# Minibinder swaps against molybdopterin converting factor small subunit

The target is a bacterial molybdopterin converting factor small subunit.

Target sequence: MARVTIPATLRSLCGGSQELEVAAATIDELLRAIDARCPGFYARVVEAGRLRPELAFAIDGEILPLGLHDAIAPGAEVTIVPALGGG

Starting binder: MNALLSSSAARRARKARLKAEFLEAFREDFRGFRERQRARGVSPEERARRERKFRRIYAFQMRRMLQ

This is the structural model for those sequences.
């Protein structure tokens, strides 16, 4: 199970939830599992088959250049920080 | 933006708005993060370490966003 912090700007998609636990082996599986509970989340984070480059991703507090196929260790803490002002 | 804002002034105003919005989101996210670590019984020392990392992530994103 991975723990995902849902940023304030996306929290309404998740009914206000600040954190989710999901079973996933890769970043893509993680985001799809979140999207199943938070419709629209995937599209906010993924574009054209890639993580949106303007987002910051961290695993266990360390900022990393992640791709959709990157593996997630059991018990990982994932943080997603979007860029604001998407225009 | 009215016609008195040049492209430079418009850019500065946009950056100020983005910064304010980002800091507001940070405050909300950080409050929740701290509450969850406390509820989990994380030691004060480890909470401080996690809070520093959390702030660092948001600081990194803010710098990148405002470049």
């Amino acid at each position: 199970m991975a723990r995902v912090t849902i940023p304030a700007t996306l929290r309404s998609l998740c009914g206000g939830s600040q954190e989710l636990e999901v079973a996933a082996a890769t970043i893509d599986e993680l985001l799809r599992a979140i999207d199943a509970r938070c419709p629209g989340f995937y599209a906010r984070v993924v574009e054209a088959g890639r993580l949106r480059p303007e987002l910051a991703f961290a695993i266990d507090g360390e900022i990393l250049p992640l791709g959709l196929h990157d593996a997630i260790a059991p018990g990982a803490e994932v943080t997603i920080v979007p860029a604001l002002g998407g225009g | 933006m009215n016609a008195l804002l040049s492209s430079s002034a418009a850019r500065r105003a946009r950056k100020a708005r983005l910064k304010a919005e980002f800091l507001e989101a940070f405050r909300e996210d950080f409050r929740g993060f701290r509450e969850r670590q406390r509820a989990r019984g994380v030691s004060p020392e480890e909470r401080a370490r996690r809070e520093r990392k959390f702030r660092r992530i948001y600081a990194f994103q803010m710098r990148r966003m405002l470049q």

All structures and changes in binding described here come from computation, not experiment.

## Round 1: F to Y at position 33 and R to I at position 36

In the binder's first helix, F33 has no stable target contact. R36 lies against target Q18 and E19, hydrogen bonding to the former and forming a salt bridge with the latter.

Predicted affinity increases, and the double variant becomes the parent sequence. Y33 rests against target E77 and hydrogen bonds to it, presumably through its added hydroxyl. I36 keeps the packing but not the polar bonds, and binder R40 loses its salt bridge to E77. This round cannot apportion credit between the swaps.

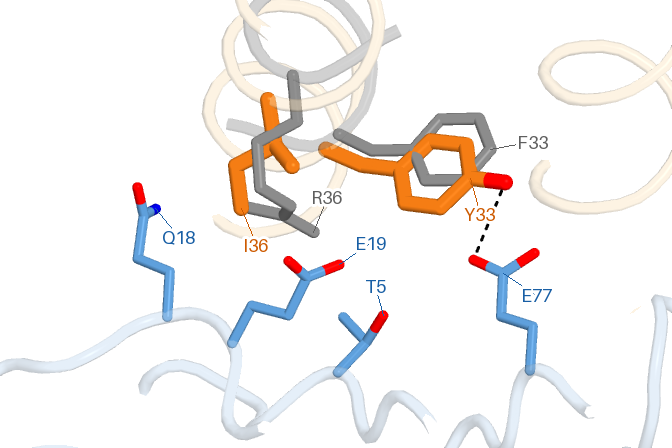
F to Y at position 33 and R to I at position 36, with old side chains gray, new ones orange, and target T5, Q18, E19 and E77 blue. Throughout, dashed lines are the polar contacts of just the one model drawn; a bond that most other predictions lack is treated as absent in the text.

## Round 2: F to G at position 22

F22, in the binder's first helix, packs against target V81 and L84.

The swap decreases predicted affinity, so F22 stays. G22 only grazes L84. Removing the ring probably uncovers a hydrophobic patch, and glycine may also loosen the helix.

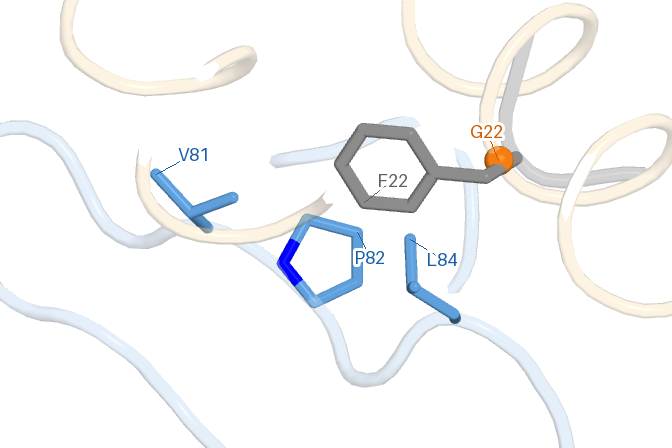
F to G at position 22, with target V81, P82 and L84.

## Round 3: Y to H at position 33

Binder Y33 touches target E77 and hydrogen bonds to it.

Predicted affinity decreases, and tyrosine is retained. H33 makes no lasting contact, although binder R40 recovers its salt bridge to E77. Histidine can donate a hydrogen bond, but is probably too short to do so here.

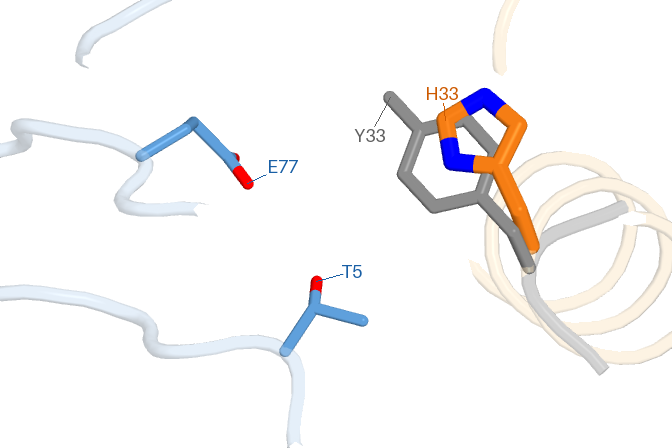
Y to H at position 33, with target T5 and E77.

## Round 4: I to R at position 57

From the binder's second helix, I57 contacts target A58, G61, I63 and V81.

The result is a large decrease in predicted affinity, and the swap is dropped. R57 still meets A58, G61 and I63 but trades V81 for T79, while binder Y33 loses hold of target E77. Placing a charge on this largely nonpolar surface without a salt bridge is likely costly.

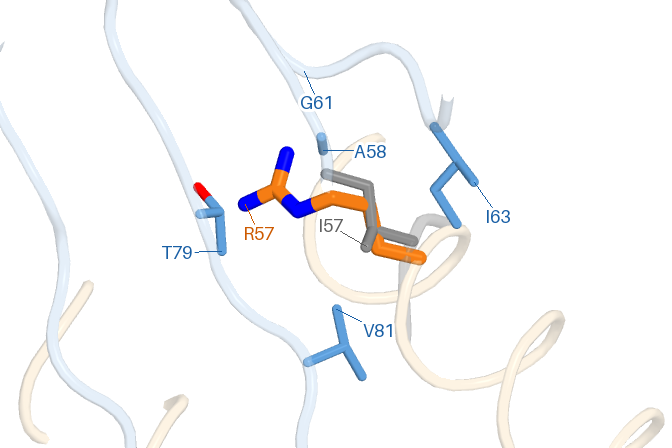
I to R at position 57, with target A58, G61, I63, T79 and V81.

## Round 5: F to W at position 60

F60, also in the binder's second helix, leans on target I63.

Predicted affinity increases, and W60 joins the parent sequence. It keeps I63 and also reaches target A56, a contact that F60 had lost in round 1. The broader ring plausibly covers more hydrophobic surface.

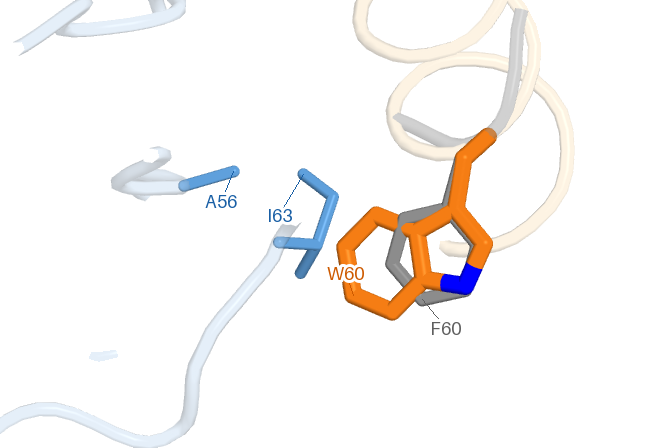
F to W at position 60, with target A56 and I63.

## Round 6: Y to L at position 33

In the parent sequence, Y33 supplies packing and a hydrogen bond to target E77.

With leucine, predicted affinity decreases sharply, so Y33 remains. L33 has no persistent contact, and binder R56 loses a salt bridge to target E62. A new hydrogen bond from binder E35 to target Q18 does not compensate. Like histidine, leucine fails to engage E77, suggesting that the site needs tyrosine's reach and hydroxyl.

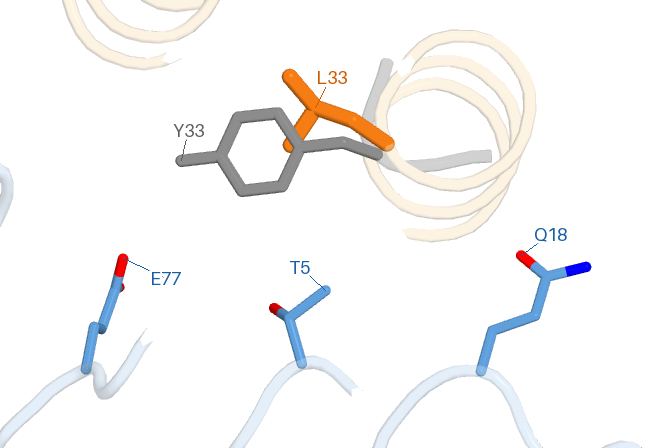
Y to L at position 33, with target T5, Q18 and E77.

## Round 7: A to I at position 25

A25, in the binder's first helix, makes no regular contact with the target.

This swap increases predicted affinity and enters the parent sequence. I25 packs against target T9 and L84, apparently filling space that alanine leaves empty. Binder E21 now touches L84 too, while binder F22 and Q61 give up packing on target V81 and A56, respectively.

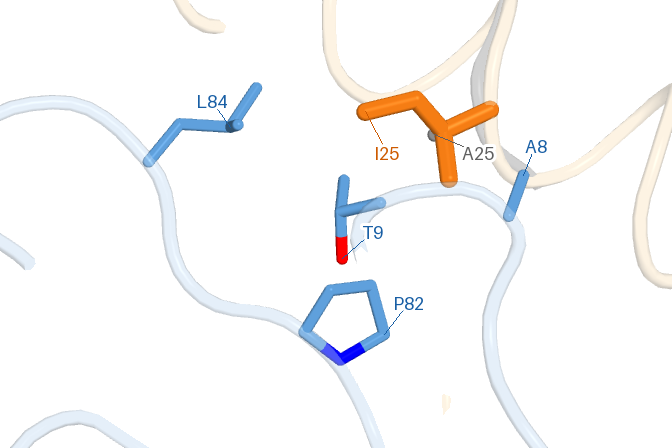
A to I at position 25, with target A8, T9, P82 and L84.

## Round 8: S to P at position 7 and S to R at position 8

Both serines sit near the binder's N terminus, clear of the target.

Predicted affinity is essentially unchanged, and neither swap is kept. P7 and R8 also stay out of contact. Binder Q61 regains its packing on target A56, with no evident benefit.

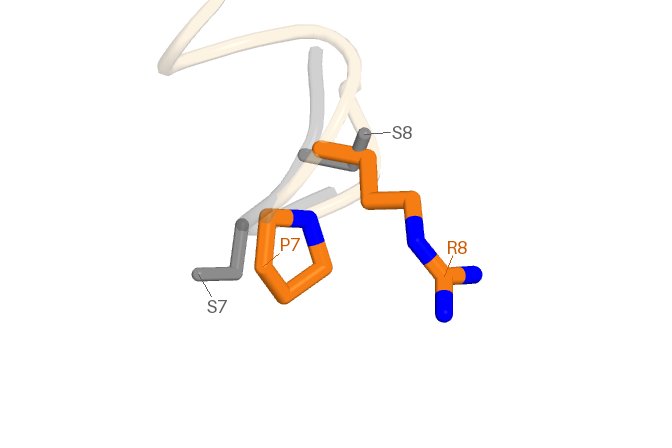
S to P at position 7 and S to R at position 8, with no target residue near enough to show.

## Round 9: S to P at position 7

Here only binder S7, which has no target partner, is replaced.

Predicted affinity holds steady, and serine stays. P7 forms no contact. Proline often disrupts helices, but may be tolerated this close to the chain's start.

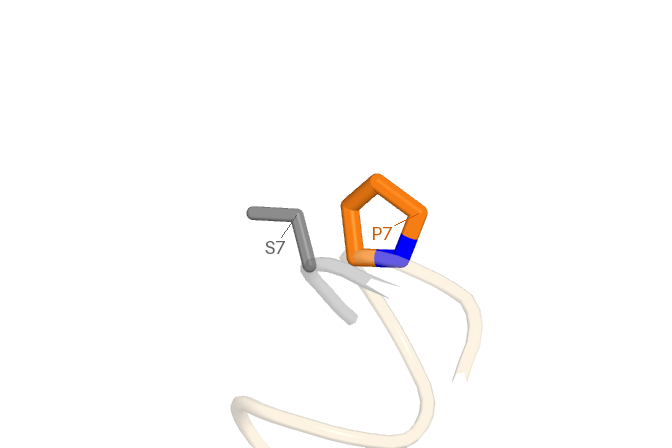
S to P at position 7, with no target residue nearby.

## Round 10: L to Q at position 18 and I to A at position 25

Along the binder's first helix, L18 touches target L84 and G85, and I25 touches target T9 and L84.

Together the swaps decrease predicted affinity, and both are discarded. Q18 keeps leucine's contacts, but A25 has none, and binder R64 loses its hydrogen bond to the backbone of target E54. Undoing round 7 probably accounts for some of the decrease, though the glutamine's own effect is not isolated.

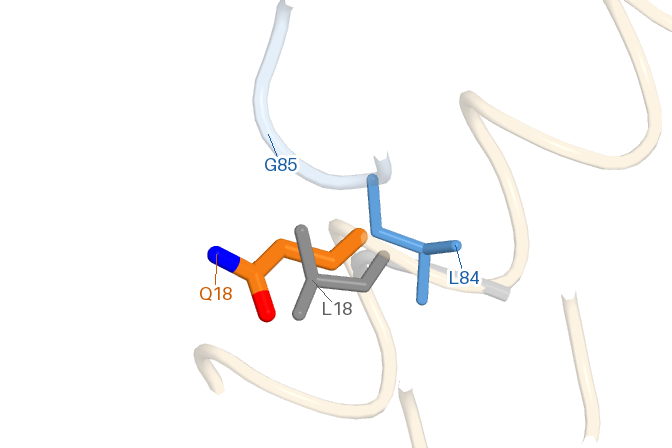
L to Q at position 18, with target L84 and G85.

## Round 11: E to Q at position 21

Binder E21 rests against target L84.

Little changes in predicted affinity, so the parent sequence stands. Q21 merely brushes L84, suggesting that neither this contact nor the negative charge contributes much.

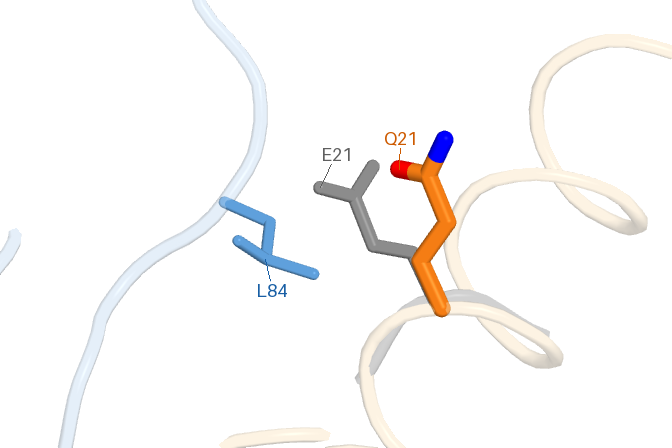
E to Q at position 21, with target L84.

## Round 12: A to E at position 9 and E to R at position 45

Neither A9, in the binder's first helix, nor E45, in its second, engages the target.

The pair leaves predicted affinity about level and is not adopted. E9 and R45 find no partners, so their charges probably just face solvent.

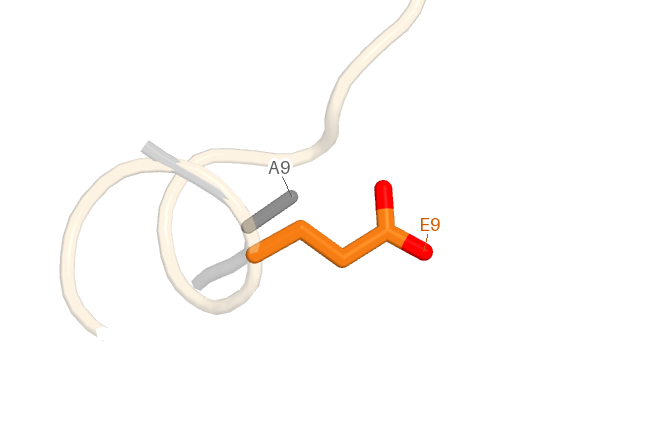
A to E at position 9, with no target residue in range.

## Round 13: A to E at position 9

Binder A9, away from the interface, is now swapped alone.

Again predicted affinity barely moves, and alanine stays. E9 makes no contact, which suggests that round 12 was not hiding opposing effects.

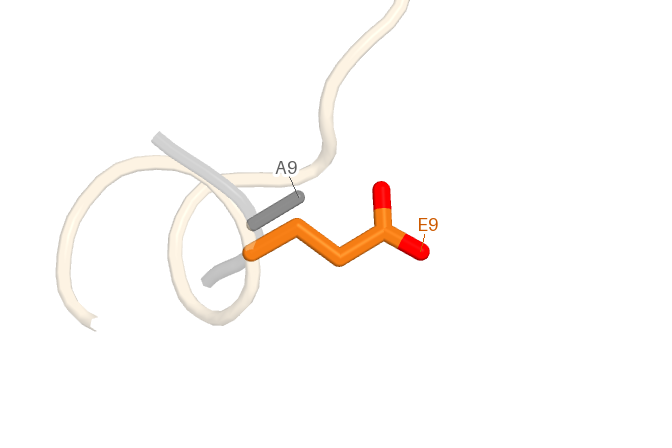
A to E at position 9, with no target residue close by.

## Round 14: M to L at position 62

M62, in the binder's second helix, has no consistent target contact.

Predicted affinity stays about the same, and the swap is set aside. L62 is equally uninvolved, and both residues are hydrophobic and suit a helix.

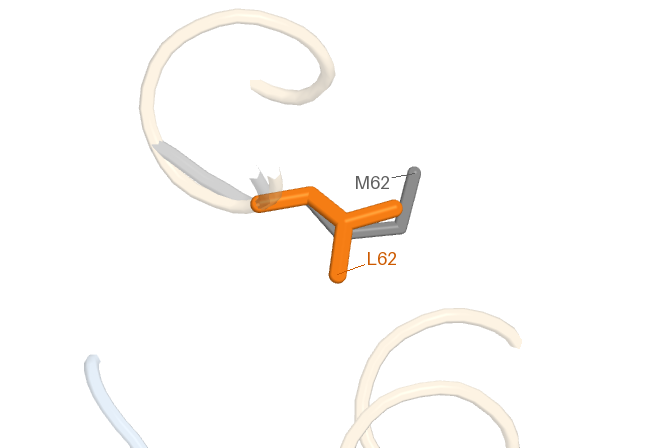
M to L at position 62, with no target residue near enough to draw.

## Round 15: Y to E at position 58

Y58, in the binder's second helix, lies against target V81 and P82.

A steep decrease in predicted affinity follows, and Y58 is kept. The variant cannot be placed reliably on the target, so its contacts are unknown. Replacing an aromatic ring with a charge probably suits this nonpolar patch poorly.

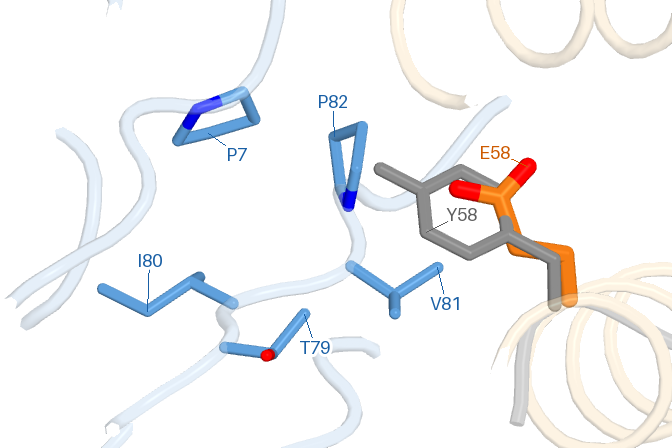
Y to E at position 58, with target P7, T79, I80, V81 and P82.

## Round 16: E to A at position 24

E24, in the binder's first helix, makes no sustained contact with the target.

There is no appreciable shift in predicted affinity, and glutamate remains. A24 is also out of contact, consistent with an outward-facing position.

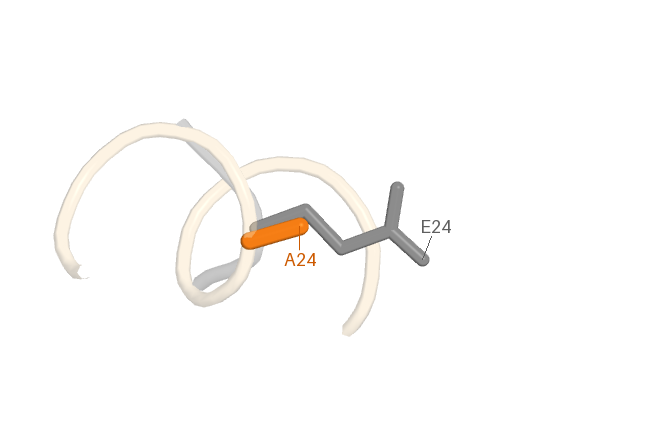
E to A at position 24, with no target residue within range.

## The resulting design

The best design is the parent sequence from round 7, carrying I25, Y33, I36 and W60. Its predicted affinity is far above that of the starting binder, and its interface is modelled with confidence.

Final binder: MNALLSSSAARRARKARLKAEFLEIFREDFRGYREIQRARGVSPEERARRERKFRRIYAWQMRRMLQ

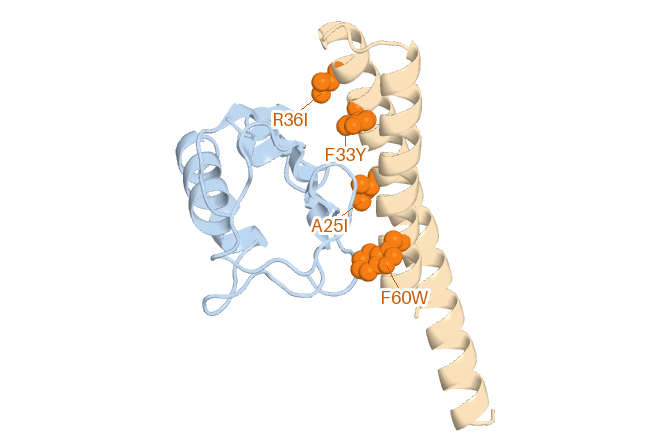
The whole final complex, with the target pale blue, the binder pale orange, and side chains that differ from the start as orange spheres.

## What the predictions favor against this target

The predictions favor bulky hydrophobic side chains over the target's nonpolar surface. Binder I57 covers target A58, I63, T79 and V81, with W60 beside it on A56 and I63. Binder Y58 and F22 lay aromatic rings along target V81, P82 and L84, and I25 fits against T9 and L84.

At binder position 33, tyrosine is preferred for its reach to target E77. Other polar contacts persist but were never tested directly: binder E28 and D29 pair with target R11, R40 pairs with target E19, and Q61 and R64 hydrogen bond to the backbone around target E54.

The swaps to avoid, by these predictions, put arginine at binder position 57, glutamate at 58, glycine at 22, or histidine or leucine at 33. Those tried at binder positions 7, 8, 9, 21, 24, 45 and 62 make little predicted difference.